Client: The target is an exosome protein from a Nitrososphaerales archaeon: MNFSSIEITWLVHATENGDRIVKNLVELFLLSKDSIESYDLKGHFGNPILFHRARLTGDEADKFVYSLFSSLSDTNKKVLNLELSKYLDEHGALYIRIDKQSLCEGKVGMSEVDTIRIRLKPRSGLKPHKKLEYYRRLLS

The starting nanobody, numbered sequentially like the target, is: QVQLQESGGGLVQAGGSLRLSCAASGNISGIYNMGWYRQAPGKEREFVAGIIRGATFYADSVKGRFTISRDNAKNTVYLQMNSLKPEDTAVYYCAAKKQGLVGYYWGQGTQVTVSS

Predicted structure:
């Protein structure tokens, strides 16, 4: 097990179908609905926004990782592999962003705006080159 | 565009074994997840076992009794079911996922009946 935790977050704006997003995330990533926490946030000027978070560890995190990297298109995996450092933070955590609109349409794509944000936190004690080696293996 | 064909179902006494097979055909490029679901009469379809890029996953109710495996050359997944119980009686469906898509492809189902 190479990840200590996986964090998945997304926003639902007042005009969006949040249940459809959850349904497709559960089906795509094999999530438990019980693992999803929801928070009512006020956006700018008090507009209602729901914030959702799922945090996975152990076997659930492993299942999620295999599902995530296997569901990505060859094109998306190639982009991630070529530009890997762009998606890492200073601690070697990997960030992947899935397009919400595509997800609502039953498709898996990456984007930079209005996304499902996925943070993959590597286990402590991994050397930087081992983290990179593992990410590249997942992307191959 | 993807067709899944199950085989190997049947009637077996409690404690017995069955081996299910599911062959994928058609436009099979990009299939990464294959597995089994089951549905007993009057109940919801439930996950049984799956294989994703060589990693295997099982429902708690079948761990230690069922084993999933895949022959990549034949695009076929197998479910070895041992120590069968009457509560395993159900229609077993093969399921597959394809890169870039959320949903499942489903087979027609094969009946497994475990008598006491």
């Amino acid at each position: 097990m190479n990840f200590s935790s996986i964090e998945i977050t997304w926003l639902v704006h007042a005009t969006e179908n949040g249940d459809r997003i959850v349904k497709n995330l559960v089906e795509l990533f094999l999530l438990s609905k019980d693992s999803i926490e929801s928070y009512d946030l006020k956006g700018h000027f008090g507009n209602p926004i729901l914030f959702h978070r799922a945090r996975l560890t152990g076997d659930e995190a492993d299942k999620f990782v295999y599902s995530l990297f296997s569901s990505l298109s060859d094109t998306n995996k190639k982009v991630l592999n070529l530009e890997l450092s762009k998606y890492l933070d200073e601690h070697g955590a990997l960030y992947i962003r899935i397009d919400k609109q595509s997800l609502c349409e039953g498709k898996v794509g990456m984007s930079e705006v209005d996304t499902i944000r996925i943070r993959l936190k590597p286990r402590s004690g991994l050397k930087p080159h081992k983290k990179l080696e593992y990410y590249r293996r997942l992307l191959s | 565009q993807v067709q899944l064909q199950e085989s190997g179902g049947g009637l077996v006494q409690a404690g017995g074994s069955l081996r299910l097979s599911c062959a994928a055909s058609g436009n099979i490029s990009g299939i990464y997840n294959m597995g089994w679901y089951r549905q007993a009469p009057g109940k919801e379809r439930e996950f049984v076992a799956g294989i994703i890029r060589g990693a295997t996953f099982y429902a708690d109710s079948v761990k230690g009794r069922f084993t999933i495996s895949r022959d990549n050359a034949k695009n076929t997944v197998y479910l070895q079911m041992n120590s069968l119980k009457p509560e395993d009686t159900a229609v077993y469906y093969c399921a597959a996922k394809k890169q870039g898509l959320v949903g499942y492809y489903w087979g027609q189902g094969t009946q497994v009946t475990v008598s006491s």

Consultant: All the structures and binding effects we discuss are computed, and none has been measured.

Client: The first trial is G100S, in the binder's CDR3. What happens?

Consultant: It is predicted to be tolerated, with essentially no change. G100 makes backbone-to-backbone hydrogen bonds with target S71 and V108, and serine keeps both, as these bonds need no particular side chain. Binder V102 stops packing against target E27. The starting design remains the reference, the best so far, on which each trial builds.

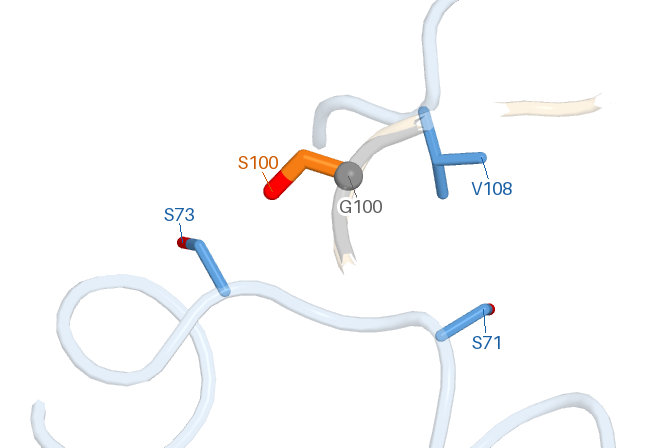
G100S beside target S71, S73 and V108, with the old side chain gray, the new one orange and target residues blue, as in all the close-ups. Only one of the repeated predictions is pictured each time, with dashes for its possible hydrogen bonds; only those that persist from model to model count as bonds in the text.

Client: What about K97L, also in CDR3?

Consultant: The modelled interaction gets weaker. K97 donates a hydrogen bond to the backbone of target E27, in a helix, and leucine's hydrocarbon side chain cannot do that. The variant has no reliable placement on the target, so that explanation is an inference. K97 stays.

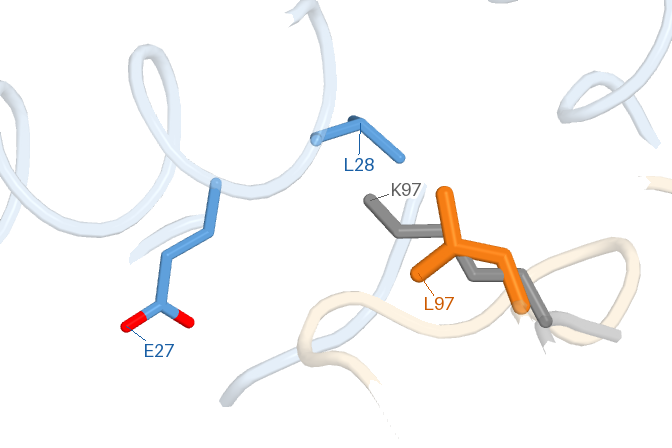
K97L with target E27 and L28.

Client: And G54E, in CDR2?

Consultant: This design is more likely to bind, by the model. Glycine has no consistent contact, whereas glutamate packs against target Y66 and hydrogen-bonds to it, a natural pairing for a tyrosine's ring and hydroxyl.

Binder R53 also gains packing on Y66, trades a backbone hydrogen bond at target S140 for one at R137, and no longer sits near the like charge of target K77. Those changes may contribute too. This becomes the reference.

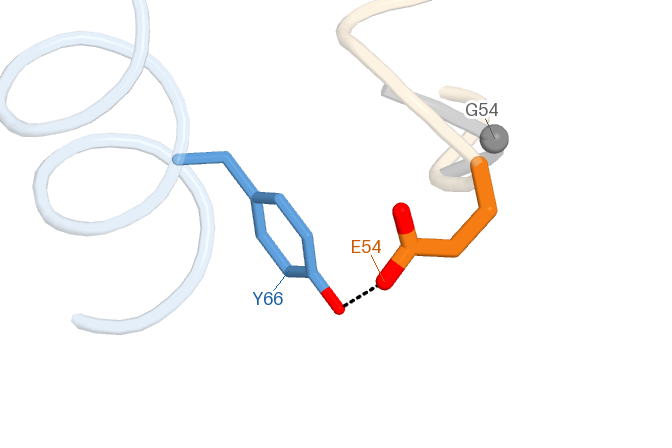
G54E with target Y66.

Client: How does K97L do with E54 in place?

Consultant: It is predicted to be severely damaging. In this reference, K97 hydrogen-bonds to the backbones of both target E27 and L28. Leucine can supply neither bond, which may be why no dependable complex emerges. The reference stands.

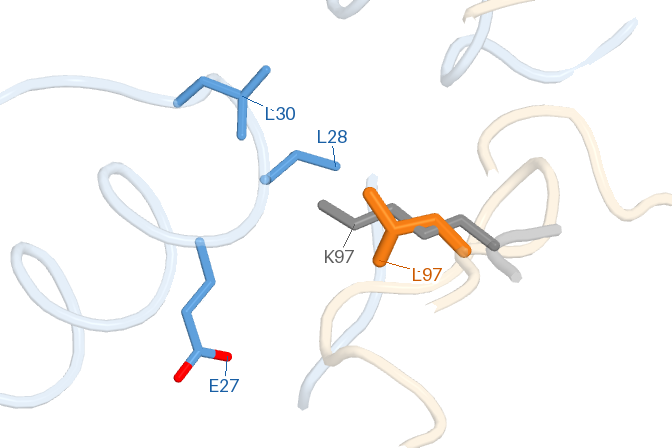
K97L with target E27, L28 and L30.

Client: What does R53M/V102M do?

Consultant: The modelled interaction gets much weaker, and the binder's position becomes uncertain. R53 packs on target Y66 and hydrogen-bonds to the backbones of R137 and L138, bonds that methionine's side chain cannot donate. V102 nestles among target N24, E27, L28, G106 and K107, with a backbone bond to G106, so a longer side chain might crowd it. Either substitution could be responsible, and neither is kept.

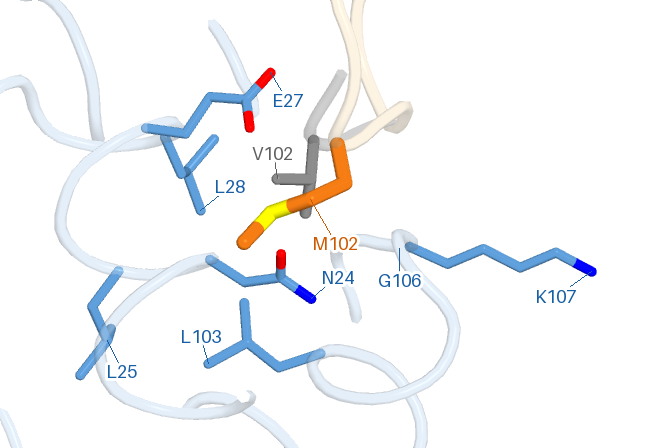
V102M, with the variant laid onto the earlier design's pose, among target N24, L25, E27, L28, L103, G106 and K107.

Client: Suppose we make F57H in CDR2.

Consultant: By the model, that is far less likely to bind. F57 lies against K63 and Y66 on a target helix. Histidine is smaller and more polar, and probably covers that surface less well, though there is no trustworthy pose to inspect. F57 is retained.

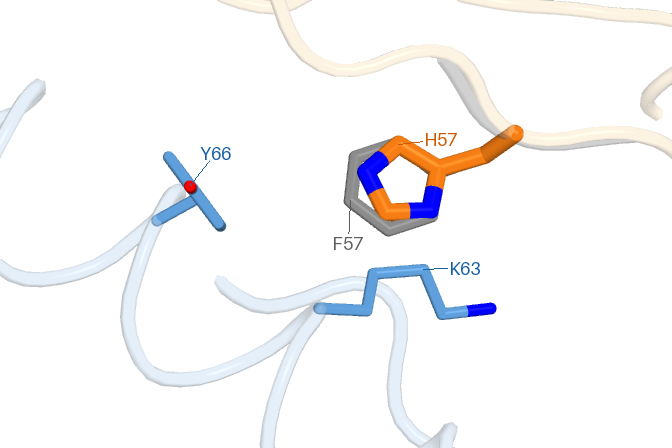
F57H, with the variant laid onto the earlier design's pose, near target K63 and Y66.

Client: What is the result of E54G/A55V?

Consultant: The pair is predicted to be very damaging, leaving no well-defined complex. It removes E54's hydrogen bond and packing with target Y66, and enlarges A55, which touches the same tyrosine. The starting design holds a pose with G54, which suggests that the branched valine adds a problem of its own. The reference is unchanged.

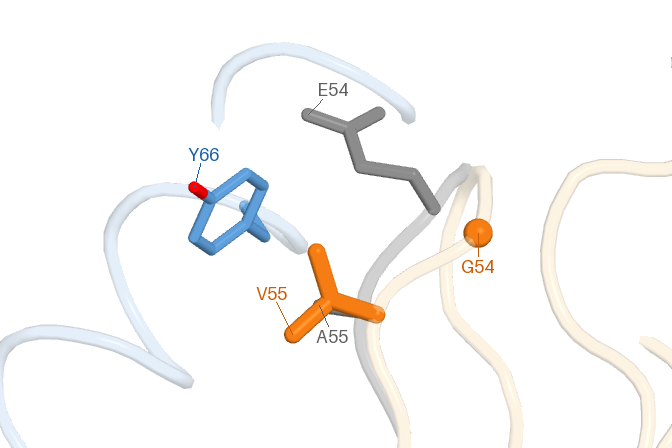
E54G/A55V with target Y66.

Client: And R53V by itself?

Consultant: The modelled interaction weakens sharply, with no settled pose. Arginine packs on target Y66 and reaches the backbones of R137 and L138, near the end of the chain. Valine has neither the length nor the hydrogen-bond donors, which plausibly explains the result. We keep R53.

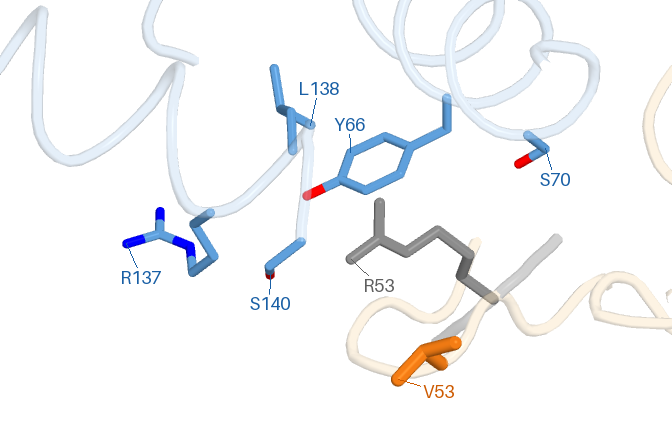
R53V with target Y66, S70, R137, L138 and S140.

Client: How about F57Y/Q99D?

Consultant: Binding becomes much less likely, by the model, which cannot place the variant reliably. Tyrosine adds a hydroxyl to the ring that rests on target K63 and Y66. In CDR3, Q99 hydrogen-bonds to target D74 and the backbone of L72, while aspartate is shorter, lacks the amide donor and shares D74's charge. The two effects cannot be separated, and both substitutions are dropped.

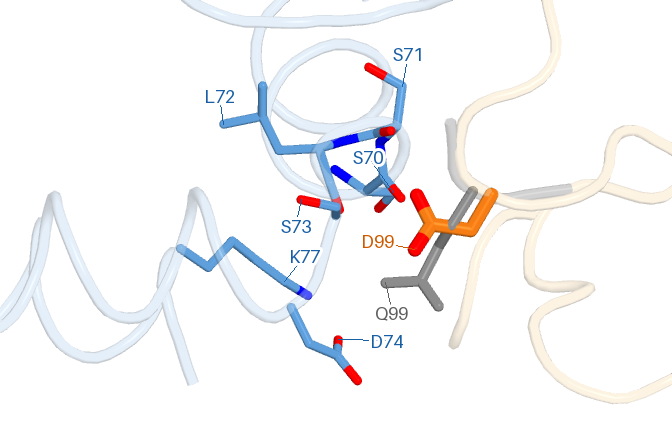
Q99D, with the variant laid onto the earlier design's pose, near target S70, S71, L72, S73, D74 and K77.

Client: What comes of K97L/Y104S?

Consultant: A large predicted loss: the interaction gets much weaker and has no clear geometry. K97's bonds to the target E27 and L28 backbones cannot form. Y104, in CDR3, packs on E27 and bonds to it through its own backbone, and serine offers less surface. Since K97L alone is already very damaging in the model, this says little about Y104S. Neither carries forward.

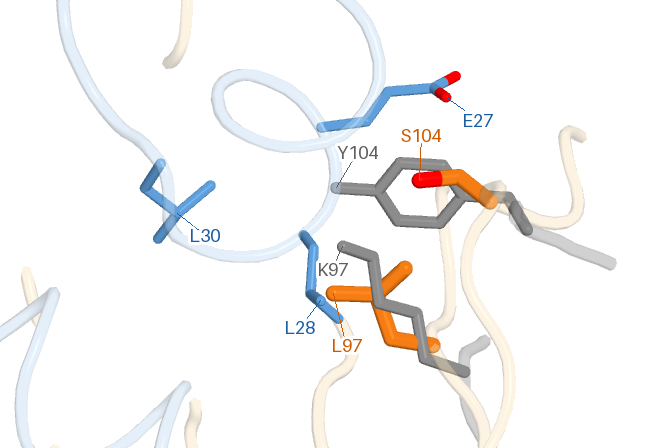
K97L/Y104S with target E27, L28 and L30.

Client: Where does G100E leave us?

Consultant: With a stronger modelled interaction. The backbone bonds to target S71 and V108 persist, and glutamate adds packing against S73, in a target loop. Binder Q99 also gains packing on L72 and S73. Serine at position 100 brings no gain, so the longer reach may be what helps; no salt bridge appears. The design with E54 and E100 is now the reference.

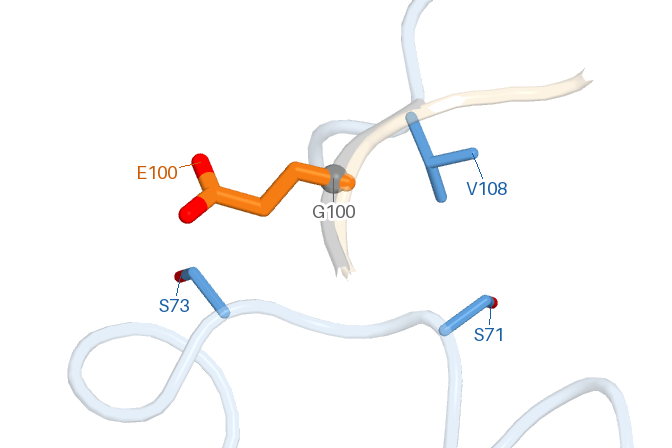
G100E with target S71, S73 and V108.

Client: What does the model make of K97P/Q99E?

Consultant: It predicts the pair to be damaging, and the pose shifts. Proline packs on target S70 in place of lysine's bond to the E27 backbone. E99 still touches S73 and bonds to the D74 backbone, but it loses Q99's contacts with L72 and sits near D74's like charge.

Binder N33 now meets target S70, and the backbones of binder M34 and G35 bond to Y66. Meanwhile binder Y32 leaves S70 and S71, and R53 leaves Y66. With so much moving, neither substitution can be singled out. The reference stays.

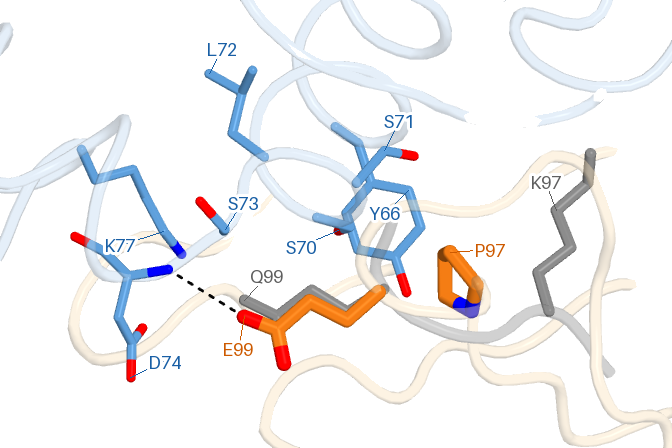
K97P/Q99E with target Y66, S70, S71, L72, S73, D74 and K77.

Client: And Q99H alone?

Consultant: The design is much less likely to bind, by the model, and its placement is uncertain. Q99 packs on target L72 and S73 while bonding to D74 and the L72 backbone. Histidine can form hydrogen bonds, but its rigid ring probably cannot match the amide's geometry. Q99 remains.

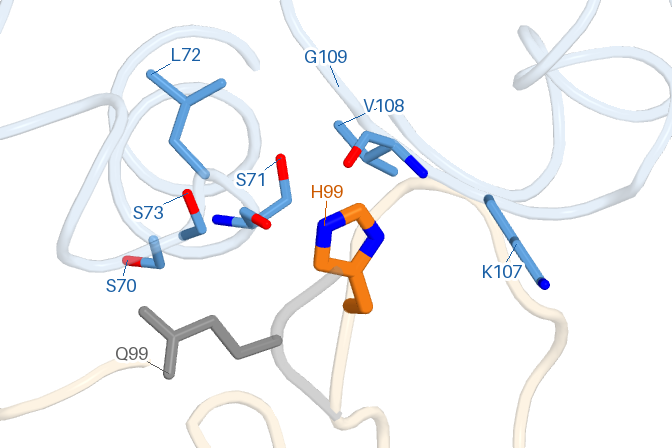
Q99H, with the variant laid onto the earlier design's pose, near target S70, S71, L72, S73, K107, V108 and G109.

Client: How does F57L/L101F fare?

Consultant: The modelled interaction is far weaker, without a credible pose. Leucine removes the flat ring that now spans target D62, K63 and Y66. L101, in CDR3, only grazes target L28, G106, K107 and V108, and phenylalanine may fit awkwardly there. This trial cannot apportion the loss, and we keep neither.

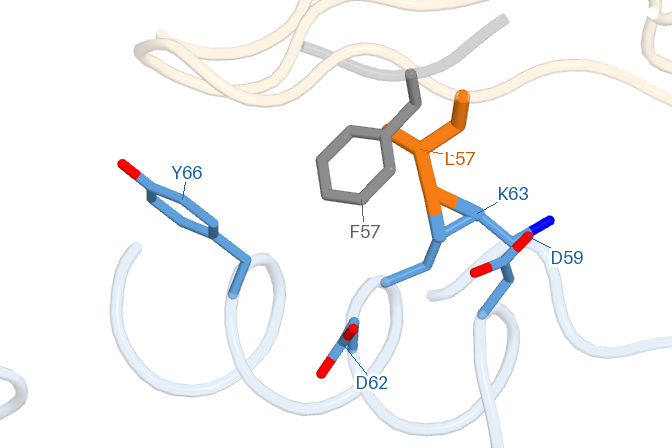
F57L with target D59, D62, K63 and Y66.

Client: What about L101S?

Consultant: It is predicted to be strongly damaging. Serine still brushes target L28, G106 and V108, losing only the light touch on K107. Elsewhere, binder R53 loses its bond to the target R137 backbone, and V102 its packing on K107. Position 101's own contacts don't explain so large an effect; perhaps leucine supports the shape of CDR3. L101 stays.

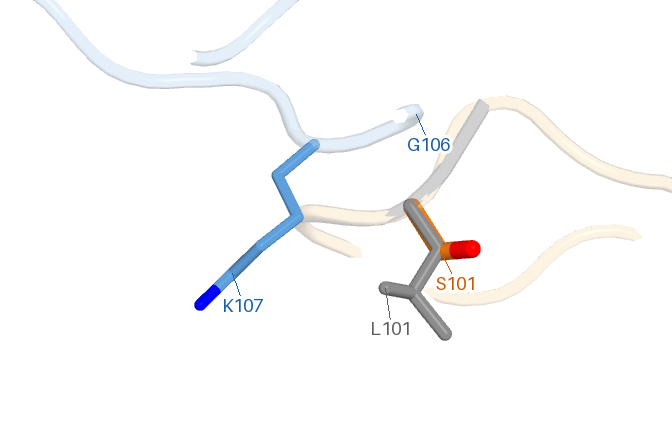
L101S with target G106 and K107.

Client: And the combination Q99H/L101Q?

Consultant: By the model it is far less likely to bind, and no stable placement is found. Histidine replaces the amide that bonds to target L72 and D74, and a polar glutamine replaces the leucine skimming the target's G106 to V108 loop. Q99H alone produces a large loss, so L101Q's share is unknown. The reference holds.

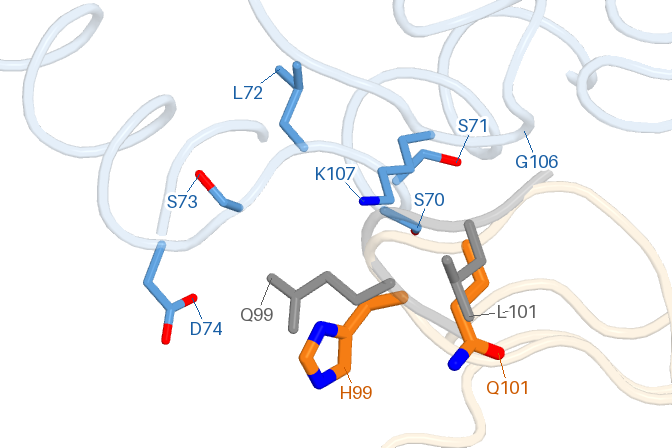
Q99H/L101Q with target S70, S71, L72, S73, D74, G106 and K107.

Client: What happens with R53H?

Consultant: The modelled interaction gets much weaker. Histidine makes only glancing contact with target R137 and S140, without arginine's packing on Y66 or its bonds to the R137 and L138 backbones. Binder Q99 also loses packing on target L72, and V102 on E27. As with valine, the side chain seems too short to do arginine's job. R53 is kept.

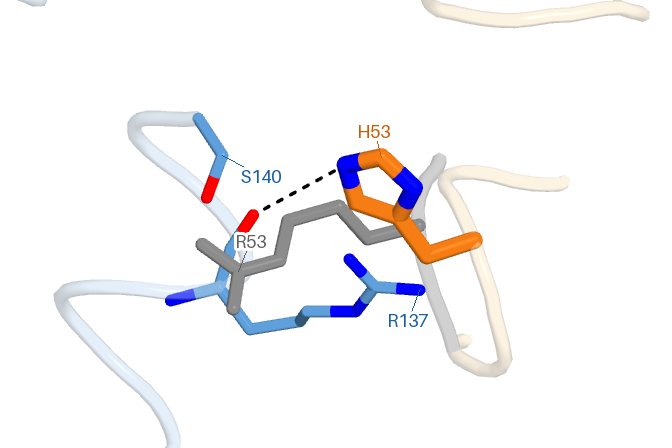
R53H, with the old binder laid onto the new pose, near target R137 and S140.

Client: What is the outcome of K98R/Y104R, both in CDR3?

Consultant: The pair is predicted to be highly advantageous. Position 98 has no lasting target contact with either residue. Where Y104 packs on target E27 and bonds to it through its own backbone, R104 bonds to E27's backbone and packs on L30, in a loop. Arginine suits both roles, with donors at the tip of a hydrocarbon stem.

Binder framework residues Y37 and F47 also close onto L30, and K97 now bonds to target S71. Binder Y32 loses its packing on S70 and S71, and R53 on Y66. Covering the hydrophobic L30 may explain the gain, but neither substitution is tested alone, and R98 could act indirectly. Both are kept.

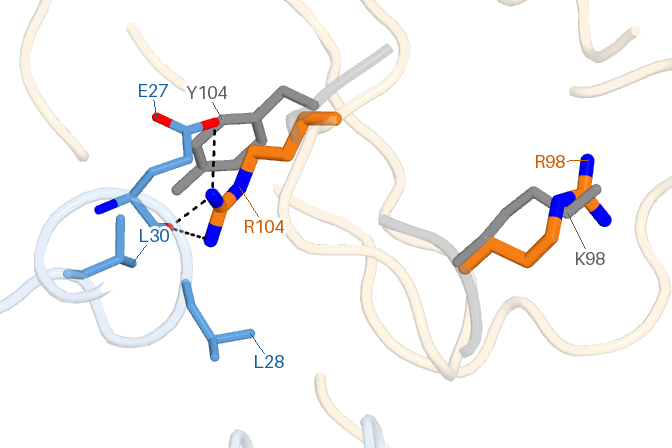
K98R/Y104R with target E27, L28 and L30.

Client: Which design is best overall?

Consultant: That one, carrying G54E/K98R/G100E/Y104R. Its interface is confidently modelled, and it is predicted to bind far better than the start. Its sequence is: QVQLQESGGGLVQAGGSLRLSCAASGNISGIYNMGWYRQAPGKEREFVAGIIREATFYADSVKGRFTISRDNAKNTVYLQMNSLKPEDTAVYYCAAKRQELVGRYWGQGTQVTVSS

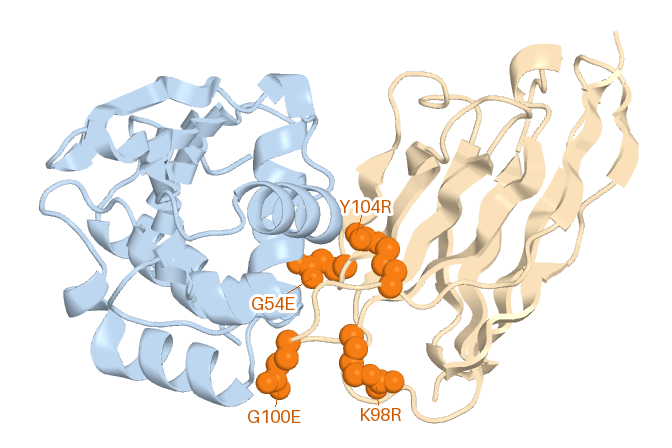
The whole final complex, with the target pale blue, the binder pale orange and the side chains that differ from the start as orange spheres.

Client: So what does this target want from a binder?

Consultant: The predictions favor surrounding target Y66 with CDR2: hydrophobic I52, small A55, aromatic F57 and a glutamate at 54 that both packs and hydrogen-bonds. They also favor a long donor, R53, reaching the backbones of target R137 and L138. In the final model, binder K63 adds a salt bridge to target D59.

In CDR3, they favor lysine at 97 for hydrogen bonding and a neutral amide at 99 facing target L72 and D74. E100 keeps its backbone paired with target S71 and V108 while its side chain reaches S73. Compact V102 fits among target N24, E27, L28 and G106. R104, introduced together with R98, joins binder Y37 and F47 around target L30.

The clearest things to avoid, by the model, are short side chains at 53, leucine at 97, histidine at 57 or 99, and serine at 101, where leucine matters despite its light contacts. An acid at 99 and added bulk at 55 or 102 also look unfavorable, though those appear only in paired substitutions.